User: What is the target, and where does the binder sit?

Expert: It is adenosylmethionine decarboxylase from Pseudomonadota, an enzyme of polyamine synthesis. The site is a beta-sheet face, with small side chains in the middle and aromatic residues, loops and a helix around it.

User: Here is the target: MNGLHILAEFHDCAGERRLLLDAGALAALCRRACTEAGLEVVAAAFHQFPGAGATGALVLAESHLAIHTWPELDAASFDLYVCNHSRDNRAAAEAAYDSLRAALKPGRIVRREVMRGEIGQGARVAGDPLEHRVTTIE

And here is the starting minibinder, 71 residues long: GSEYEELTDAQAKSLLELAQKKADEGELEEAAILAWVFFHHFRETPYYKKYEGLYRRIEADIIRKMRERNQ

Structure prediction before any mutation:
Amino acid sequence: MNGLHILAEFHDCAGERRLLLDAGALAALCRRACTEAGLEVVAAAFHQFPGAGATGALVLAESHLAIHTWPELDAASFDLYVCNHSRDNRAAAEAAYDSLRAALKPGRIVRREVMRGEIGQGARVAGDPLEHRVTTIE
Amino acid sequence: GSEYEELTDAQAKSLLELAQKKADEGELEEAAILAWVFFHHFRETPYYKKYEGLYRRIEADIIRKMRERNQ
């Protein structure tokens, strides 16, 4: 199974604070981002950390979005994975990513792309030619 | 620092406790997702080793219950 991970860290998020604080709001944002991008949501579960953000995932048809927030840092991190990374699946992943970016309004982004089946994600992320970073939004 | 790290440990524990609770209630799909979220977010952290045993037991329980439901 071939796939693409878009791994993102959003920092200095200036969007609505409840999107980082509240598991329900975060889940609704993620569902909307995926469904508007044409990614069918099959299942979801999110966990509320009282006063400390939320974590969860959406299971998509042969894909996923996993996300964790730290409102105390104005930050979120997520893994948006699309299986069988055809042009249509990549375009959908980029649309979902753009929706999350528009809602959370990060001031700084660290973004990496990892292809499934490559040598361990952590060991190769910084040097992989299929990865790119956006370090500052001007 | 230390306050954030304590919350992170508590986050790992409470996530797995919720996964077990959902499995006990028969919400097996949600339980599986929550256990997977633990694996996905914590596998590269020191908390994975600390909670790996609990995670594996919960995962096994979920799989067993799913098999029983499908019989």

How are its variants compared?

Expert: Each round makes one or two swaps in the reference, the best design so far. All structures and binding effects here are predictions, not measurements.

User: Does the L34V variant lose affinity for the target?

Expert: Yes, a large loss is predicted. Leu34, in the binder's second helix, rests against target Ala45. Valine is shorter and less suited to helices, which may matter, but the variant cannot be placed reliably.

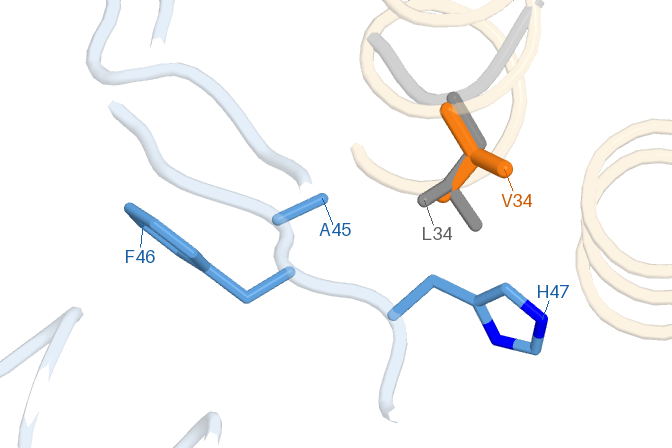
L34V overlaid on the earlier pose, with the old side chain gray, the new one orange, and target Ala45, Phe46 and His47 blue. Here and below, any dashes link polar atoms that lie close in one sampled model; the text follows the consensus of the predictions, so the two can differ.

User: Would L34M bind weaker than the reference, or stronger?

Expert: Weaker, by prediction, and again the pose is uncertain. Flexible methionine may fit against target Ala45 less snugly than leucine.

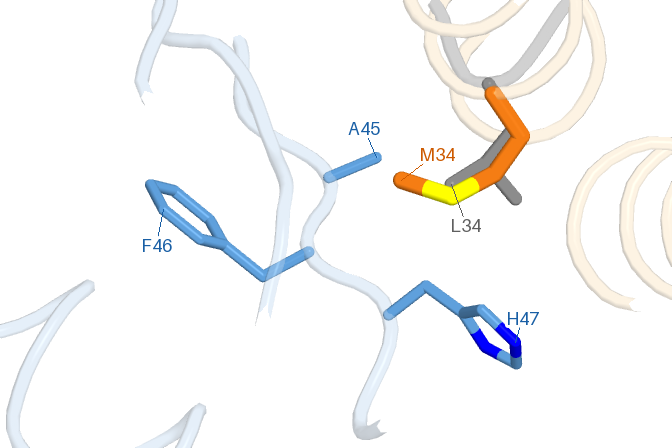
L34M overlaid on the earlier pose, beside target Ala45, Phe46 and His47.

User: Would H41F be a stronger or a weaker candidate?

Expert: Much stronger, as modelled, and it becomes the reference. In the second helix, binder His41 hydrogen-bonds to target Thr55 and touches Ile67 and His68. Phenylalanine gives up that bond and covers target Ala66 too, suggesting this patch prefers a nonpolar ring. The pose shifts, and binder Glu59 gains a salt bridge to target Arg133.

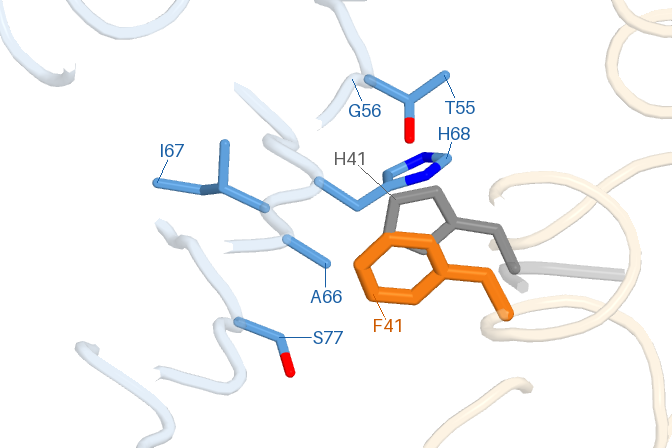
H41F among target Thr55, Gly56, Ala66, Ile67, His68 and Ser77.

User: Does V37L lose affinity?

Expert: Yes, predicted affinity falls sharply. Leucine meets the same target residues as valine, Thr55, Gly56 and Ala57, but the binder moves. The second helix probably lies too close to the sheet here for a longer side chain.

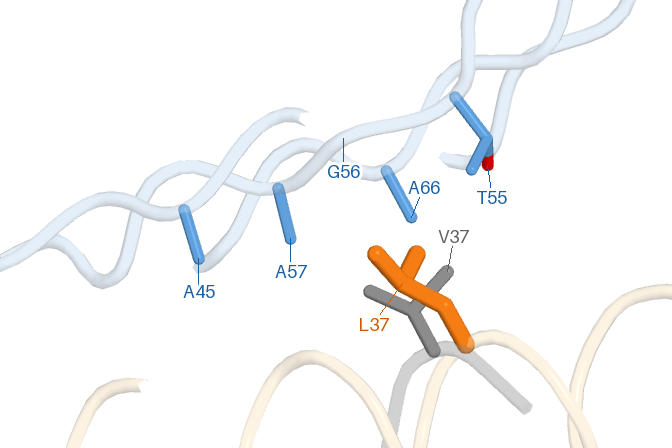
V37L facing target Ala45, Thr55, Gly56, Ala57 and Ala66.

User: Would I63A bind weaker or stronger?

Expert: Probably neither; the predictions are roughly equal, so the reference stays. Ile63, in the binder's third helix, only grazes target Arg133, so alanine has little contact to lose.

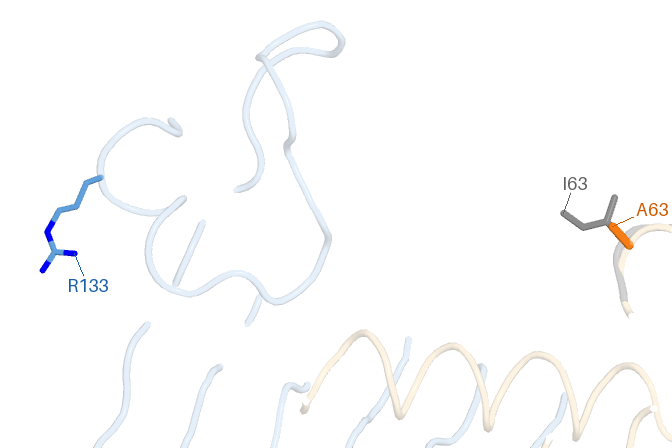
I63A near target Arg133.

User: Would L18F/V37M be a stronger or a weaker candidate?

Expert: Far weaker, the prediction suggests. Binder position 18, in the first helix, still touches target His47, and Met37 additionally reaches target Ala45. But the pose shifts, separating binder Leu15 from target Thr55 and binder Ile33 from target Ala57. Crowding at 37 would agree with V37L, though neither swap is isolated.

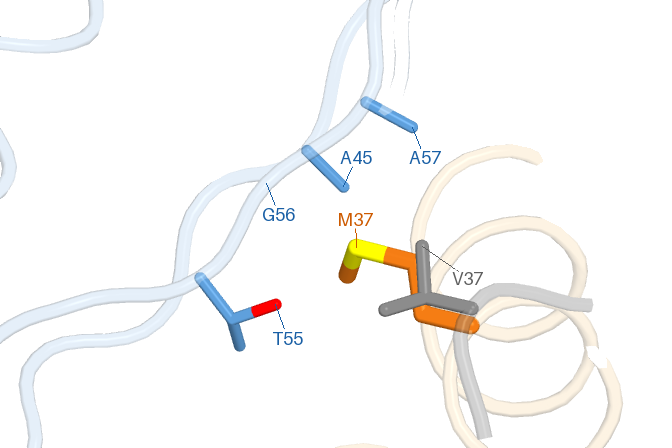
V37M against target Ala45, Thr55, Gly56 and Ala57.

User: Does E30M lose affinity?

Expert: Yes, the computed loss is large. Glu30, in the binder's second helix, leans on target Ala45. The variant has no dependable pose, so contacts cannot explain the drop.

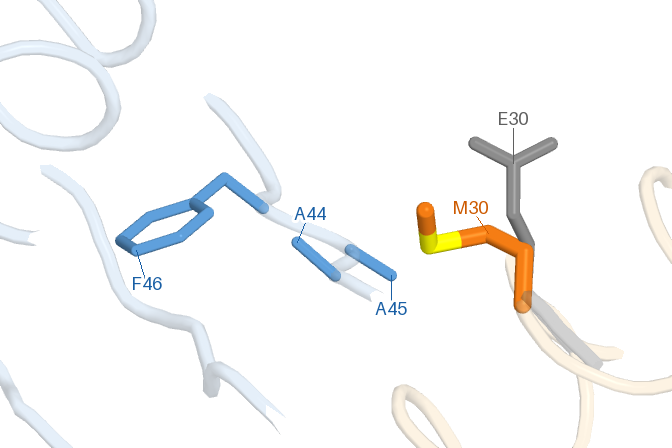
E30M overlaid on the earlier pose, beside target Ala44, Ala45 and Phe46.

User: Would I63Y bind weaker or stronger?

Expert: About equally, by prediction. Tyrosine lies against target Arg133 more fully than isoleucine, but this peripheral contact appears to add little.

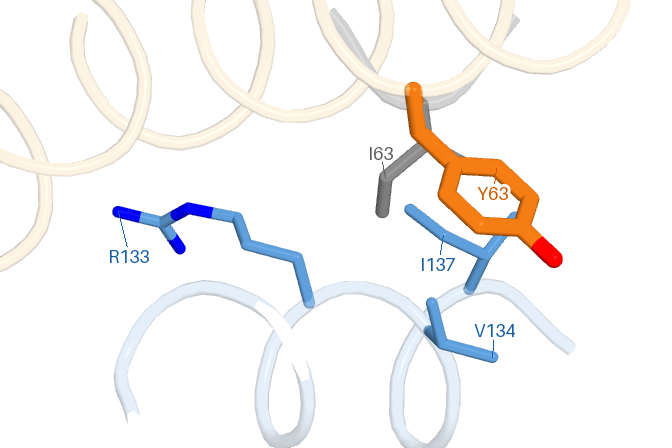
I63Y near target Arg133, Val134 and Ile137.

User: Would L15N/E29F be a stronger or a weaker candidate?

Expert: Much weaker, as computed, with no trustworthy pose. In the reference, binder Leu15 touches target His47 and Thr55, while binder Glu29 brushes target Leu130. Polar asparagine may spoil the leucine's packing, but either swap could be responsible.

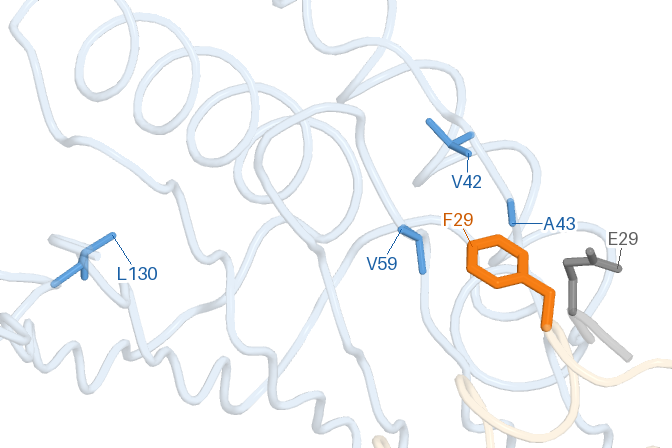
E29F near target Val42, Ala43, Val59 and Leu130.

User: Does R43E/M66V lose affinity?

Expert: No, predicted affinity is preserved. Binder position 43 makes no lasting contact with either charge, and position 66, in the third helix, trades target Val134 for Ile137, one nonpolar partner for another. Neither swap is kept.

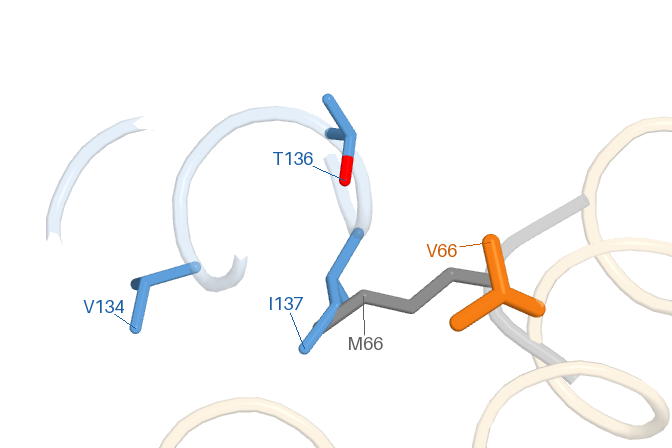
M66V near target Val134, Thr136 and Ile137.

User: Would E3L bind weaker or stronger?

Expert: Stronger, by prediction, making it the reference. Glu3, in the binder's opening loop, has no stable partner, whereas leucine settles against target Glu9, His11, Trp70 and Ala75. It probably helps by burying nonpolar surface and removing a negative charge near target Glu9, even though the salt bridge to target Arg133 goes.

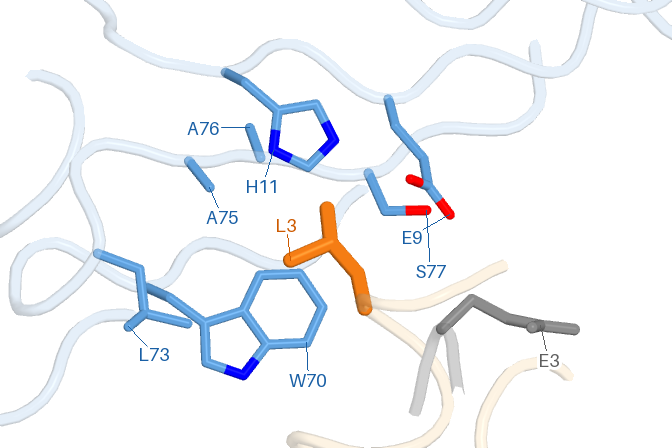
E3L among target Glu9, His11, Trp70, Leu73, Ala75, Ala76 and Ser77.

User: Would L18T/I63W be a stronger or a weaker candidate?

Expert: Neither; it is modelled as equivalent and is not kept. In a shifted pose, binder Thr18 still touches target His47 and adds a hydrogen bond to it. Tryptophan at 63, like the isoleucine in this reference, finds no steady partner.

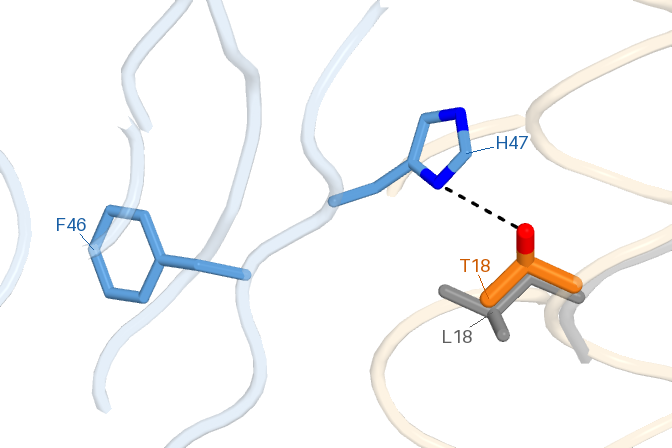
L18T beside target Phe46 and His47.

User: Does L3V/E6W lose affinity?

Expert: No, computed affinity holds, and the reference stays. Binder Val3 touches target Trp70 and Leu73, giving up leucine's other partners. Binder Trp6 meets target Glu72 and Leu73, and the backbone hydrogen bond to target Trp70 passes from position 6 to 3. The loop seems able to rearrange and compensate.

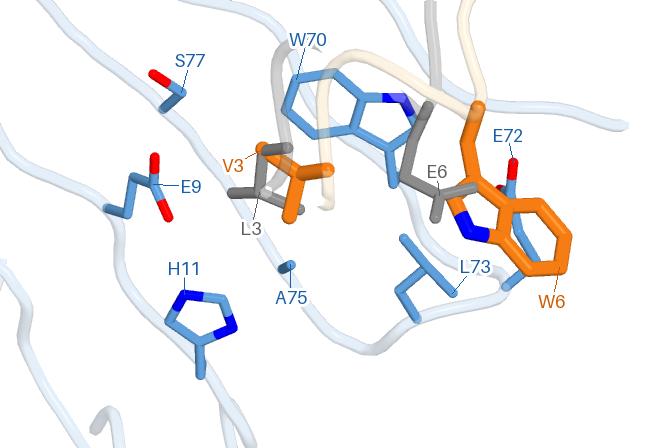
L3V/E6W among target Glu9, His11, Trp70, Glu72, Leu73, Ala75 and Ser77.

User: Would L34F bind weaker or stronger?

Expert: Weaker is the expectation. The ring adds target His47 to leucine's partners, Ala45 and Phe46, but the pose moves: binder Val37 leaves target Ala57, and binder His40 leaves target Ala66. With valine and methionine also worse, leucine's particular shape seems to matter.

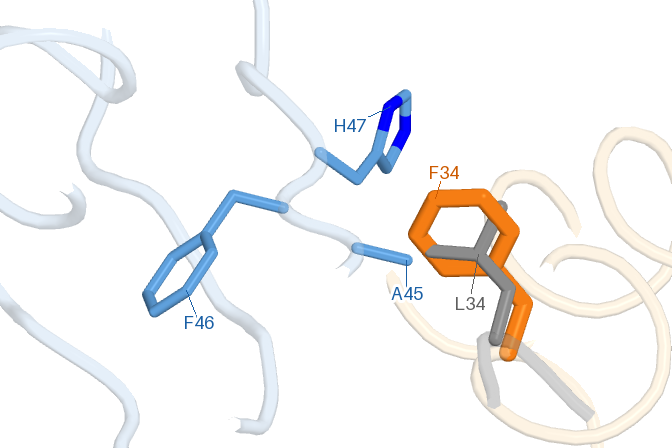
L34F against target Ala45, Phe46 and His47.

User: Would F41Q be a stronger or a weaker candidate?

Expert: Weaker, it seems from the prediction. The binder shifts, and glutamine only skims target Ala66, Ile67 and His68, which phenylalanine covers. Like the comparison with histidine, this points to a preference for a nonpolar ring.

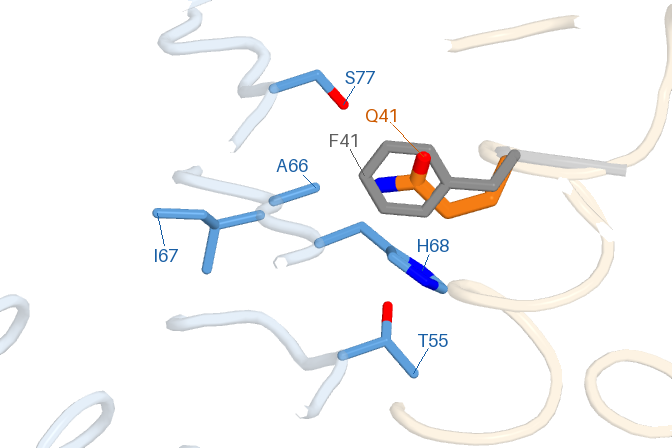
F41Q near target Thr55, Ala66, Ile67, His68 and Ser77.

User: Does L18V/E44K lose affinity?

Expert: No, modelled affinity is maintained despite a shifted pose, and the reference stands. Valine retains leucine's contact with target His47. Binder Glu44, in a loop, scarcely reaches target Arg124, so lysine forfeits little by having no regular partner.

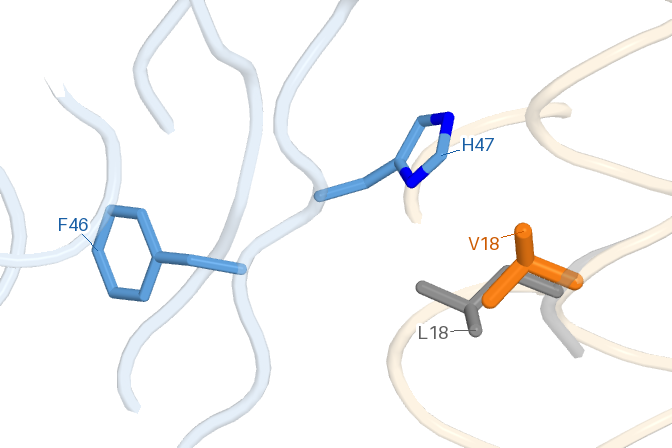
L18V beside target Phe46 and His47.

User: Would E6F/L18G bind weaker or stronger?

Expert: Stronger, as predicted, and both swaps enter the reference. Binder Phe6 keeps glutamate's backbone hydrogen bond to target Trp70 and its contacts with Trp70 and Leu73, while binder Gly18 nearly lets go of target His47. Binder Ser2 and the Leu3 backbone gain hydrogen bonds to target Glu9. A ring at 6 plausibly suits its nonpolar neighbours, but neither swap can be credited alone.

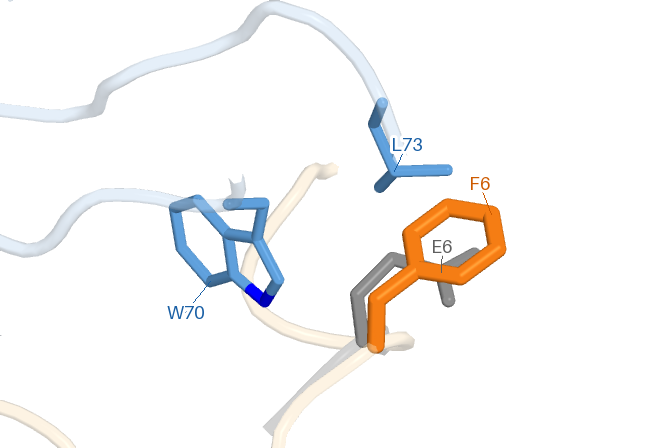
E6F against target Trp70 and Leu73.

User: Would N70G be a stronger or a weaker candidate?

Expert: Neither; the predictions are equivalent, so asparagine stays. Near the binder's end, Asn70 makes only glancing contact with target Thr136, which glycine drops.

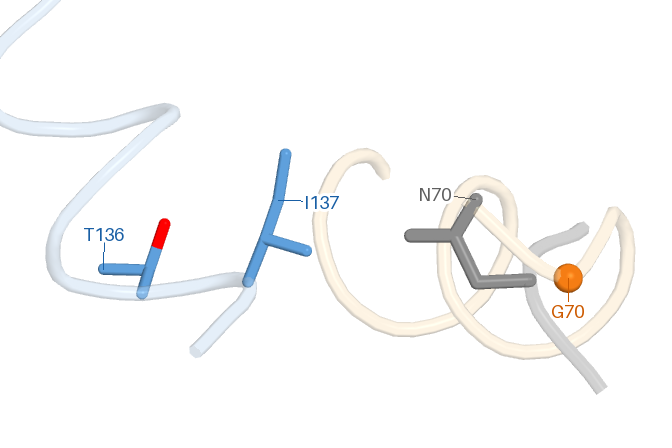
N70G near target Thr136 and Ile137.

User: Does Q11E/W36F lose affinity?

Expert: No, affinity is expected to hold, and the reference is unchanged. Binder Glu11 stays against target Phe49 and adds a hydrogen bond to target His68. Binder Phe36 keeps target Ala57 and His64 but loses tryptophan's reach to Ala66 and the loop from Ala126 to Pro129. Gain and loss may cancel, or both may be small.

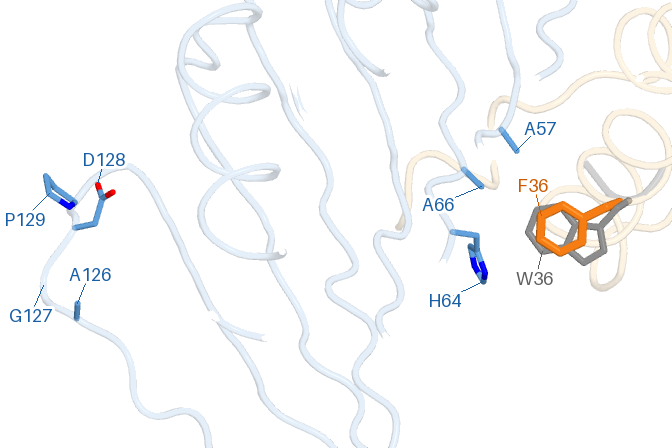
W36F beside target Ala57, His64, Ala66, Ala126, Gly127, Asp128 and Pro129.

User: Which design is best overall?

Expert: The one carrying E3L/E6F/L18G/H41F, predicted to bind far better than the start, with a confidently modelled interface.

Its sequence is: GSLYEFLTDAQAKSLLEGAQKKADEGELEEAAILAWVFFHFFRETPYYKKYEGLYRRIEADIIRKMRERNQ

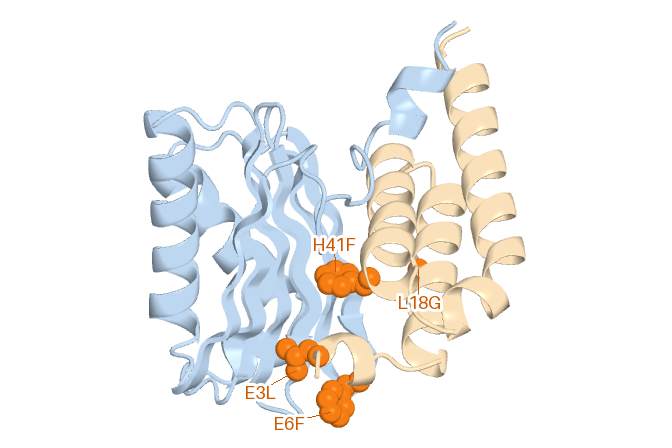
The final complex, with the target pale blue, the binder pale orange and side chains that differ from the start as orange spheres.

User: What does this target want from a binder?

Expert: The predictions favor a closely fitted, largely nonpolar helix across the sheet. On the binder, that means Phe41 over target Ala66, Ile67 and His68, compact Val37 over target Gly56, and Leu34 and Glu30 by target Ala45. Binder Leu15, Ile33 and Trp36 extend this surface, though their individual contributions are untested. The opening loop does well with leucine at 3 against target Trp70, and with phenylalanine at 6 when paired with glycine at 18.

They disfavor extra bulk at binder position 37, polar residues at 41, methionine at 30 and reshaping Leu34. Position 18 accepts several smaller residues in paired swaps, and the changes at 43, 44, 63, 66 and 70 make little apparent difference. Added contacts seem to matter less than preserving the central helix's fit.